# Supplementary Note: Stepwise Edits to a Nanobody Against Acylphosphatase

The target is an acylphosphatase from Pseudomonadota, and the binder is a nanobody; both chains are numbered sequentially.

Target sequence: MTTHTDTCRRFIVTGRVQGVWYRASTQDQAQSLGLRGQVRNCPDGRVEVIACGAPEALKALEAWLWDGPAEARVRSVDSSPADDPSHPDFVIA

Starting binder sequence: QVQLVESGGGLVQAGGSLRLSCAASGSIISIYLTGWYRQAPGKQRELVAAISRRGRIVYADSVKGRFTLSRDNAKNTVYLQMNSLKPEDTAVYYCNVGALRGYWGQGTQVTVSS

Backbone model:
């Protein structure tokens, strides 16, 4: 039974993170963790992830975001609270 | 085909320790998010600890400081050292590679008596 235990976090990812399949890989990982939300490329070269779900799943996603796909070179991952974007699944925006 | 073989579960008194092991039949734990989930009767399965491809480890708040996850890539094995066990740690513990859509072990029962 789903309860009100979902929280939403924003992760801002910097580094060589665009043009390396980061968004598609993030979607796959988030879906595998049972998280909903979105990932998008920012105009400034960063990747923004908003993910909603169980706190432990969010921590696991954060750990993966520091890795990214093989071609990515992540410099930083900044976490902050986020409003719920109200997606029923995890989408690429 | 990939097999995950779990071991190390059992009955232990509160305050005691157990060490869980999960051996993979292939070199998949160095590629995918790998870790342990647990499910107590009547509760949802929850992540306990996970290690990423490049070695970043996360823990559930309820186990942080008491449990230690480690990985031996040469043996394709992950370990969960569980110290200071509490009755609320009682659950079936599952090894997982690749999160919910990945590979799962059969589960090993951990029972902590007061």
């Amino acid at each position: 039974m789903t309860t009100h235990t979902d929280t939403c976090r924003r992760f801002i990812v910097t580094g060589r993170v665009q043009g390396v399949w980061y968004r598609a890989s993030t979607q796959d990982q988030a879906q595998s963790l049972g998280l909903r939300g979105q990932v998008r490329n920012c105009p400034d070269g960063r990747v923004e992830v908003i993910a909603c779900g169980a706190p432990e799943a969010l921590k696991a996603l954060e750990a993966w975001l520091w890795d990214g796909p093989a071609e990515a070179r992540v410099r930083s991952v900044d976490s902050s609270p986020a409003d719920d974007p109200s997606h029923p699944d995890f989408v690429i925006a | 085909q990939v097999q995950l073989v779990e071991s190390g579960g059992g009955l232990v008194q509160a305050g005691g320790s157990l060490r869980l092991s999960c051996a993979a039949s292939g070199s998949i734990i160095s590629i995918y998010l790998t870790g342990w989930y647990r499910q107590a009767p009547g509760k949802q399965r929850e992540l306990v600890a996970a290690i990423s491809r490049r070695g970043r480890i996360v823990y559930a708040d309820s186990v942080k400081g008491r449990f230690t996850l480690s990985r031996d890539n040469a043996k394709n094995t992950v370990y969960l050292q569980m110290n200071s066990l509490k009755p609320e740690d009682t659950a079936v513990y599952y090894c997982n590679v690749g999160a919910l859509r990945g590979y799962w072990g059969q589960g090993t029962q951990v029972t902590v008596s007061s």

Every structure and every effect on binding described here is the output of a prediction model, not of a laboratory test.

## CDR2 beside Asp67 and Gly68

Trial 1 edits three CDR2 residues of the binder: Arg53 to Phe, Arg54 to Tyr and Tyr59 to Ala. Under this variant, interaction with the target is predicted to be disfavoured, and the starting design remains the parent. There, the backbones of Arg53 and Arg54 hydrogen-bond to target Asp67, and the Arg53 side chain reaches the backbone of target Gly68. The model finds no reliable placement for the variant, so its contacts are unknown. One possible reason is that Phe53 has no polar group to replace the side-chain hydrogen bond to Gly68.

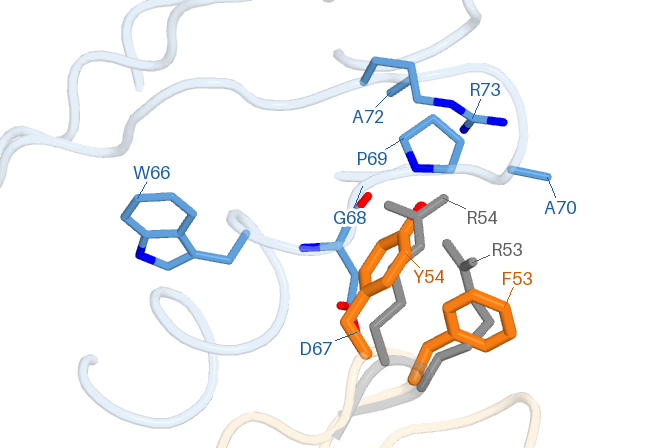
Phe53 and Tyr54 (orange) over the original arginines (gray), laid onto the parent's pose, near target Trp66, Asp67, Gly68 and Arg73 (blue). The close-ups each come from a single predicted structure, whose polar contacts are dashed; the text goes by what most predictions agree on, which may be fewer bonds.

Trial 2 combines Ser52 to Tyr, Arg53 to Ser and Arg56 to Ser, again in CDR2. In this variant, the bond with the target is predicted to be weaker than in the parent, which is kept. In the parent, Ser52 sits against target Ala63 and hydrogen-bonds to Asp67, while Arg56 covers Ala63 and Trp66. The variant's own pose is too uncertain to read. Perhaps the short Ser56 covers less of the target than the long arginine does, but the three edits cannot be separated.

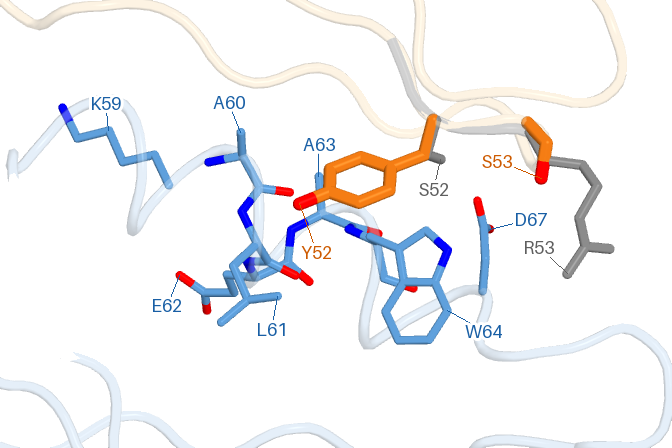
Tyr52 and Ser53 laid onto the parent's pose, near target Ala63, Trp64 and Asp67.

## CDR3 beside Gln31 and Ser32

Trial 3 moves to CDR3 of the binder, with Gly98 to Gln and Arg101 to Phe. Benchmarked against the parent, this variant is predicted to rank lower for binding, and the parent stands. Before the edits, Gly98 only grazes target Ser32, while Arg101 hydrogen-bonds to target Gln31 and lies against Gln31 and Ser32. No trustworthy pose emerges afterwards, and the known contacts do not settle which edit is at fault, or why.

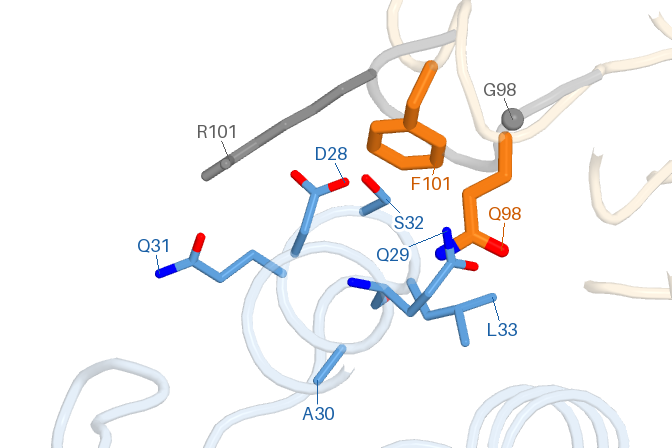
Gln98 and Phe101 laid onto the parent's pose, near target Gln31, Ser32 and Leu33.

## CDR2 across Lys59, Ala63 and Asp67

Trial 4 pairs Ser52 to Thr with Arg54 to Met. The computed comment on this pair is that it seems to help binding, and the variant becomes the new parent. Thr52 keeps the contact with target Ala63 and the hydrogen bond to Asp67. Met54 keeps its backbone hydrogen bond to Asp67 and its packing there. Binder Arg56, itself unedited, gains a salt bridge with Asp67, while a few packing contacts made by Arg53, Ala60 and Ala99 disappear. A likely contribution is that neutral Met54 no longer places a positive charge near target Arg73.

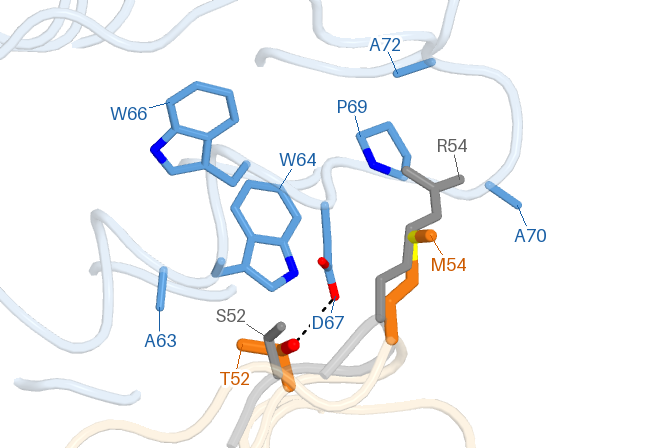
Thr52 and Met54 with target Ala63, Trp64, Asp67 and neighbouring residues.

Trial 5 changes Val58 to Thr in CDR2 and Arg101 to Leu in CDR3. Adding both to the binder is predicted to make binding tighter, and this variant is the next parent. Thr58 still packs against target Lys59 and Ala60, just as Val58 did. Leu101 gives up the hydrogen bond to target Gln31 and now makes only slight contact with Gln31 and Ser32. Elsewhere, the backbone of binder Tyr59 gains a hydrogen bond to Lys59. That gain may account for part of the improvement, though the contacts do not explain it fully.

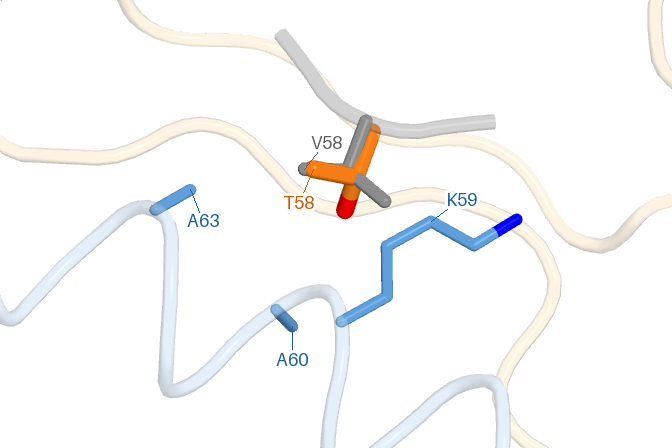
Thr58 in place of Val58, beside target Lys59, Ala60 and Ala63.

Trial 6 returns Thr58 to Val and adds two CDR3 edits, Gly98 to Arg and Leu100 to Phe. Binding is evaluated computationally for the trio, which hurts it badly in the prediction; the parent is unchanged. In that parent, Thr58 rests on target Lys59 and Ala60, Gly98 has a marginal contact with Ser32, and Leu100 has no lasting contact at all. The model cannot place the variant with confidence, and these modest starting contacts do not explain so large a drop.

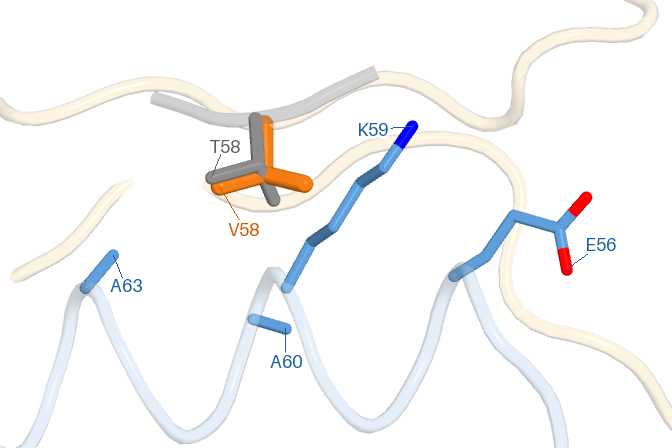
Val58 in place of Thr58, near target Glu56, Lys59, Ala60 and Ala63.

Trial 7 makes three CDR2 edits: Ala50 to Thr, Thr52 to Val and Arg56 to Val. Under this variant, interaction with the target is predicted to be strongly disfavoured, and the parent stays. Position 50 has only a faint contact with target Ala60 before and after. Val52 still packs on Ala63 and Trp64 but loses the hydrogen bond to Asp67, and Val56 loses both the salt bridge with Asp67 and the contact with Trp66. The probable reason is that two nonpolar side chains leave the charged Asp67 without its polar partners.

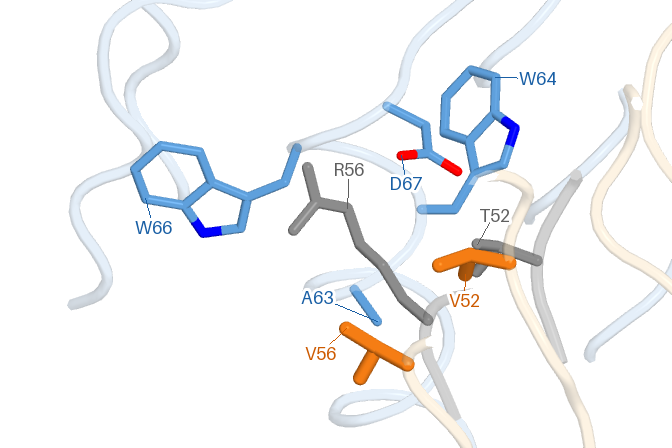
Val52 and Val56 near target Ala63, Trp64, Trp66 and Asp67.

Trial 8 tests Arg53 to Gly, Arg56 to Thr and Tyr59 to His. In this variant, the bond with the target is predicted to be far weaker than in the parent, which is retained. Gly53 keeps its backbone hydrogen bond to target Asp67, but the side-chain bond to the backbone of Gly68 is gone. Thr56 still touches Ala63 but not Trp66, and His59 loses the backbone hydrogen bond to Lys59. Part of the cause may be that uncharged Thr56 cannot form a salt bridge with Asp67.

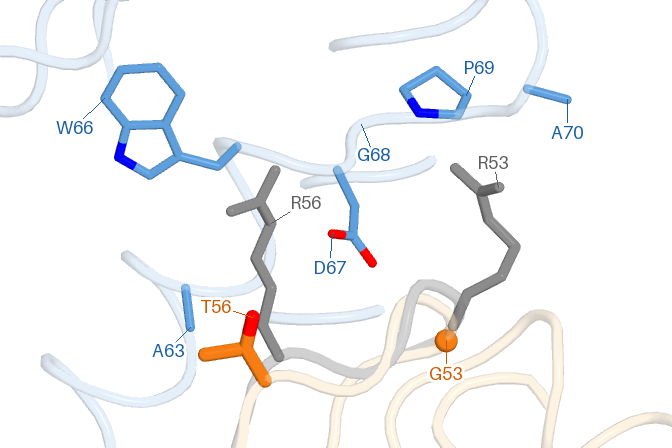
Gly53 and Thr56 near target Ala63, Trp66, Asp67 and Gly68.

Trial 9 reaches into CDR1 with Leu33 to Met, alongside Thr52 to Ile and Tyr59 to Ala in CDR2. Benchmarked against the parent, this variant is predicted to rank far lower for binding, so nothing is carried forward. In the parent, binder Leu33 packs on target Ala60, Thr52 hydrogen-bonds to Asp67, and the Tyr59 backbone bonds to Lys59. The variant's pose is not dependable. One plausible factor is that the Ile52 side chain cannot form hydrogen bonds.

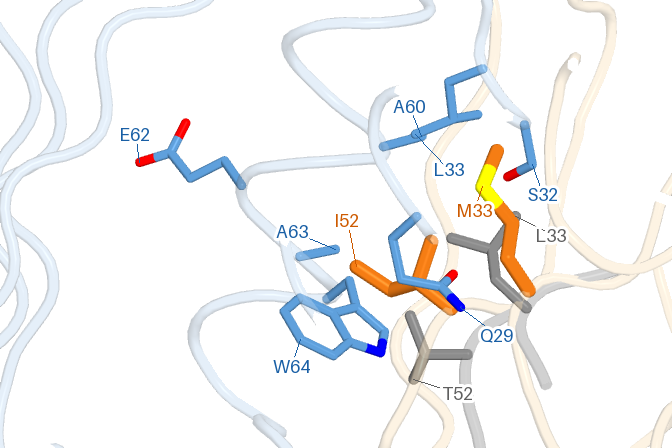
Met33 and Ile52 laid onto the parent's pose, near target Ala60, Ala63 and Trp64.

## CDR3 beside Ser32, Leu33 and Gly34

Trial 10 edits three adjacent CDR3 residues: Gly98 to Arg, Ala99 to Gly and Leu100 to Phe. The trio seems, by prediction, to help binding, and it defines the new parent. The backbone of Arg98 now hydrogen-bonds to target Ser32, and Gly99 lies close to the same residue. Phe100 gains a backbone-to-backbone hydrogen bond with Ser32 and packs on target Leu33 and Gly34, where Leu100 had no steady contact. The larger aromatic side chain probably helps fill this surface. Arg98 and Phe100 also appear in trial 6, but there with Val58 and without Gly99; which difference matters is unresolved.

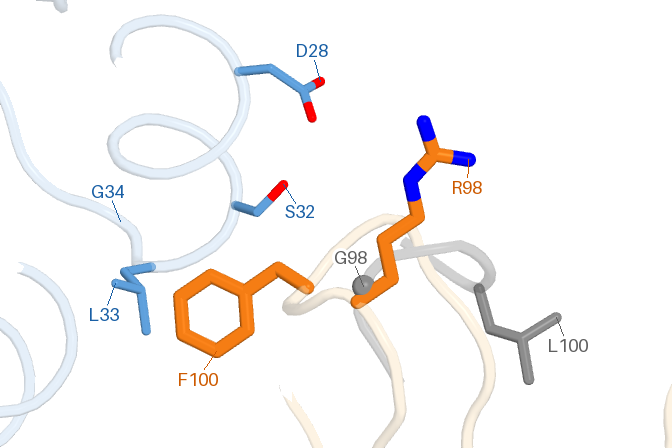
Arg98 and Phe100 (orange) with the old side chains (gray) laid onto the new pose, near target Ser32, Leu33 and Gly34.

## CDR2 and CDR3 considered together

Trial 11 replaces two CDR2 residues, Arg56 to Leu and Tyr59 to Leu. Adding these edits is predicted to make binding much weaker, and the parent holds. Arg56 there packs on target Ala63 and Trp66 and forms the salt bridge with Asp67, while the Tyr59 backbone bonds to Lys59. The model does not commit to a pose for the variant. Leu56 is nonpolar and cannot answer the charge of Asp67, which may be part of the problem.

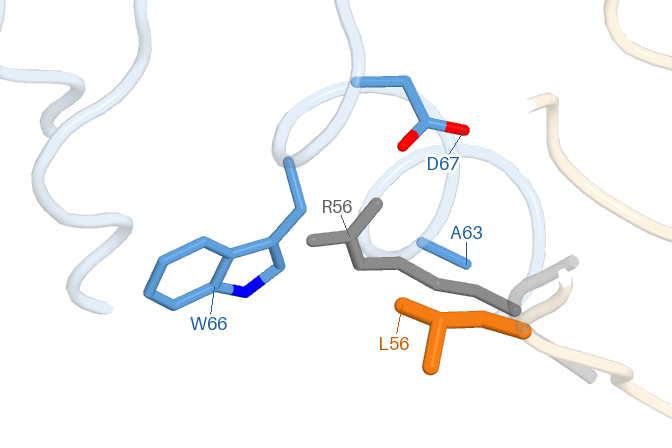
Leu56 in place of Arg56, near target Ala63, Trp66 and Asp67.

Trial 12 joins Arg56 to Asp in CDR2 with Gly99 to Arg and Phe100 to Ser in CDR3. Binding is evaluated by prediction for this trio, which hurts it severely, and the parent is kept. The edits touch both the Arg56 salt bridge and the Phe100 packing on target Leu33 and Gly34. The new arrangement cannot be read reliably. A reasonable inference is that Asp56 would set a negative charge near the negative Asp67.

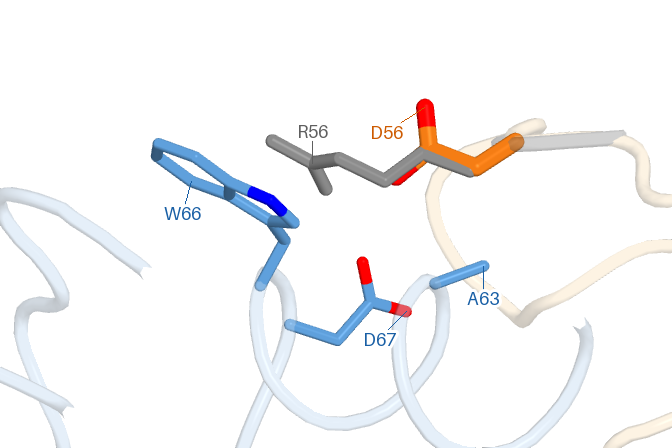
Asp56 laid onto the parent's pose, near target Ala63, Trp66 and Asp67.

Trial 13 reverses two earlier changes, Met54 to Arg and Thr58 to Val, and sets Gly99 to Ala. Under this variant, interaction with the target is predicted to be heavily disfavoured; the parent remains. In it, Met54 packs on target Asp67, Thr58 packs on Lys59, and Gly99 lies near Ser32. The variant's contacts are undetermined. Arg54 may bring back an unfavourable positive charge near target Arg73.

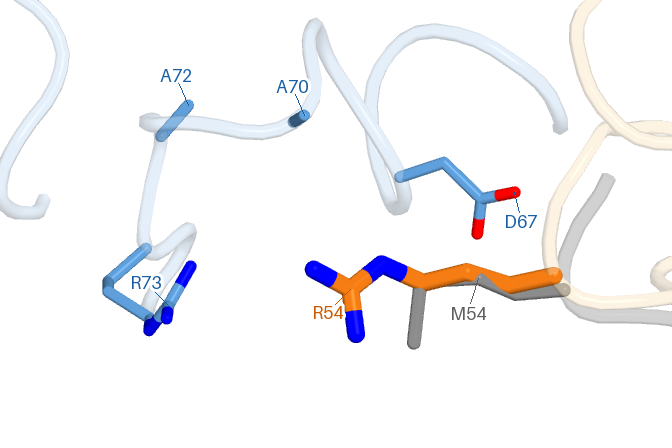
Arg54 in place of Met54, near target Asp67, Ala70, Ala72 and Arg73.

Trial 14 pairs Arg56 to Trp with Phe100 to Tyr. In this variant, the bond with the target is predicted to be much weaker than in the parent, which goes on unchanged. The parent's Arg56 pairs with target Asp67, and its Phe100 packs on Leu33 and Gly34. No secure pose is available for the replacements. Trp56 is large enough to cover surface but carries no positive charge for Asp67, a possible reason for the loss.

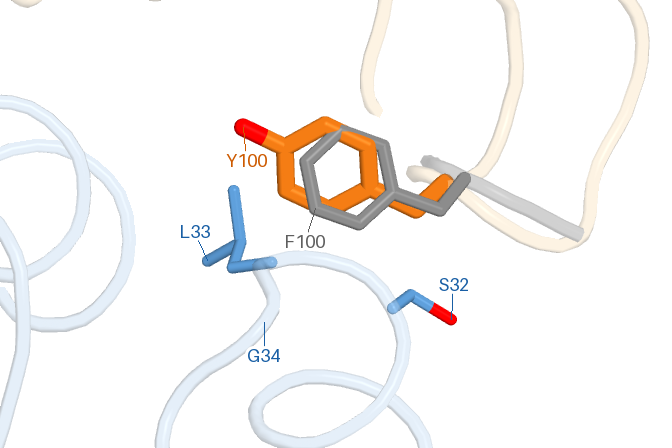
Tyr100 laid onto the parent's pose, near target Ser32, Leu33 and Gly34.

Trial 15 rewrites three CDR3 residues: Gly99 to Pro, Phe100 to Gly and Leu101 to Tyr. Benchmarked against the parent, this variant is predicted to rank far lower for binding, and the parent survives. Leu101 has no steady target contact to lose, whereas Phe100 packs on target Leu33 and Gly34. The variant's pose is unclear, but Gly100 has no side chain with which to restore that packing, which probably matters.

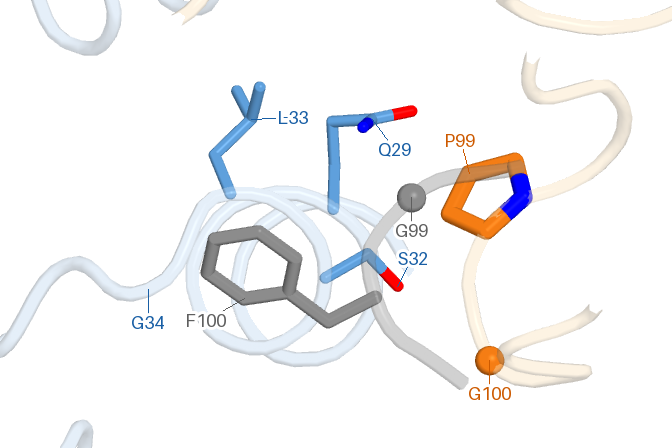
Pro99 and Gly100 laid onto the parent's pose, near target Ser32, Leu33 and Gly34.

Trial 16 repeats two edits from trial 13, Met54 to Arg and Gly99 to Ala, this time leaving Thr58 alone. The pair seems, in the prediction, to hurt binding greatly, and the parent is not replaced. Again the model offers no firm pose. The comparison shows that reverting Thr58 is not needed for a large predicted loss. It does not show whether Arg54, Ala99 or both are responsible, though renewed charge repulsion near Arg73 remains a candidate.

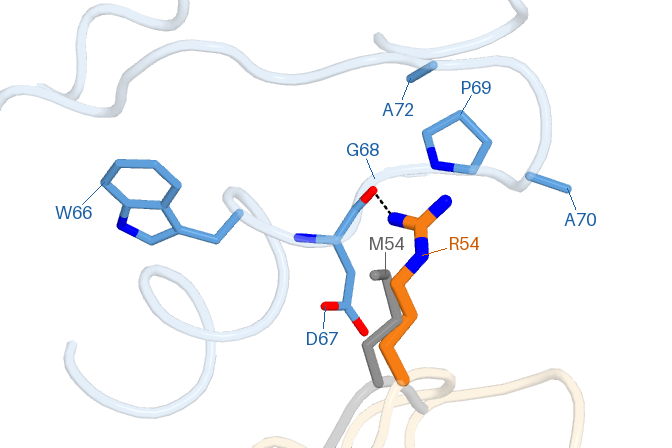
Arg54 in place of Met54, near target Trp66, Asp67, Gly68 and Ala70.

The best design overall is therefore the one from trial 10, predicted to bind far better than the start. It carries Thr52, Met54, Thr58, Arg98, Gly99, Phe100 and Leu101.

Final binder sequence: QVQLVESGGGLVQAGGSLRLSCAASGSIISIYLTGWYRQAPGKQRELVAAITRMGRITYADSVKGRFTLSRDNAKNTVYLQMNSLKPEDTAVYYCNVRGFLGYWGQGTQVTVSS

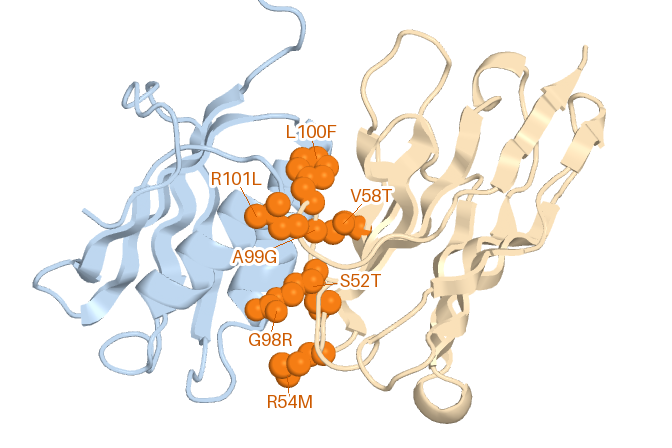
The whole final complex, with the target in pale blue, the binder in pale orange and the side chains that differ from the start as orange spheres.

## What this target asks of a binder

The predictions favor a CDR2 that meets target Asp67 with polar and positive groups. Position 56 wants arginine, which is long enough to cover Ala63 and Trp66 and charged to pair with Asp67; Ser, Val, Thr, Leu, Asp and Trp all appear only in losing variants, though always with other edits. Position 52 favors a small side chain able to hydrogen-bond, with Thr the best seen, over Tyr, Val or Ile. Arg53 is best kept for its reach to Gly68. Position 54 suits neutral Met better than Arg, probably because Arg73 is near, although Tyr also fails in company. Thr58 and Tyr59 are best left in place, on thinner evidence.

In CDR3, the predictions favor Phe100 against Leu33 and Gly34, flanked by Arg98 and Gly99. Ser, Tyr and Gly at position 100, and Ala, Arg and Pro at 99, occur only in losing combinations from this parent. Leu101 is tolerated despite its few contacts.

What to avoid, then, is negative or uncharged side chains at 56, purely nonpolar ones at 52 and added positive charge at 54. Since every trial combines edits, these remain preferences, not proven single-residue effects.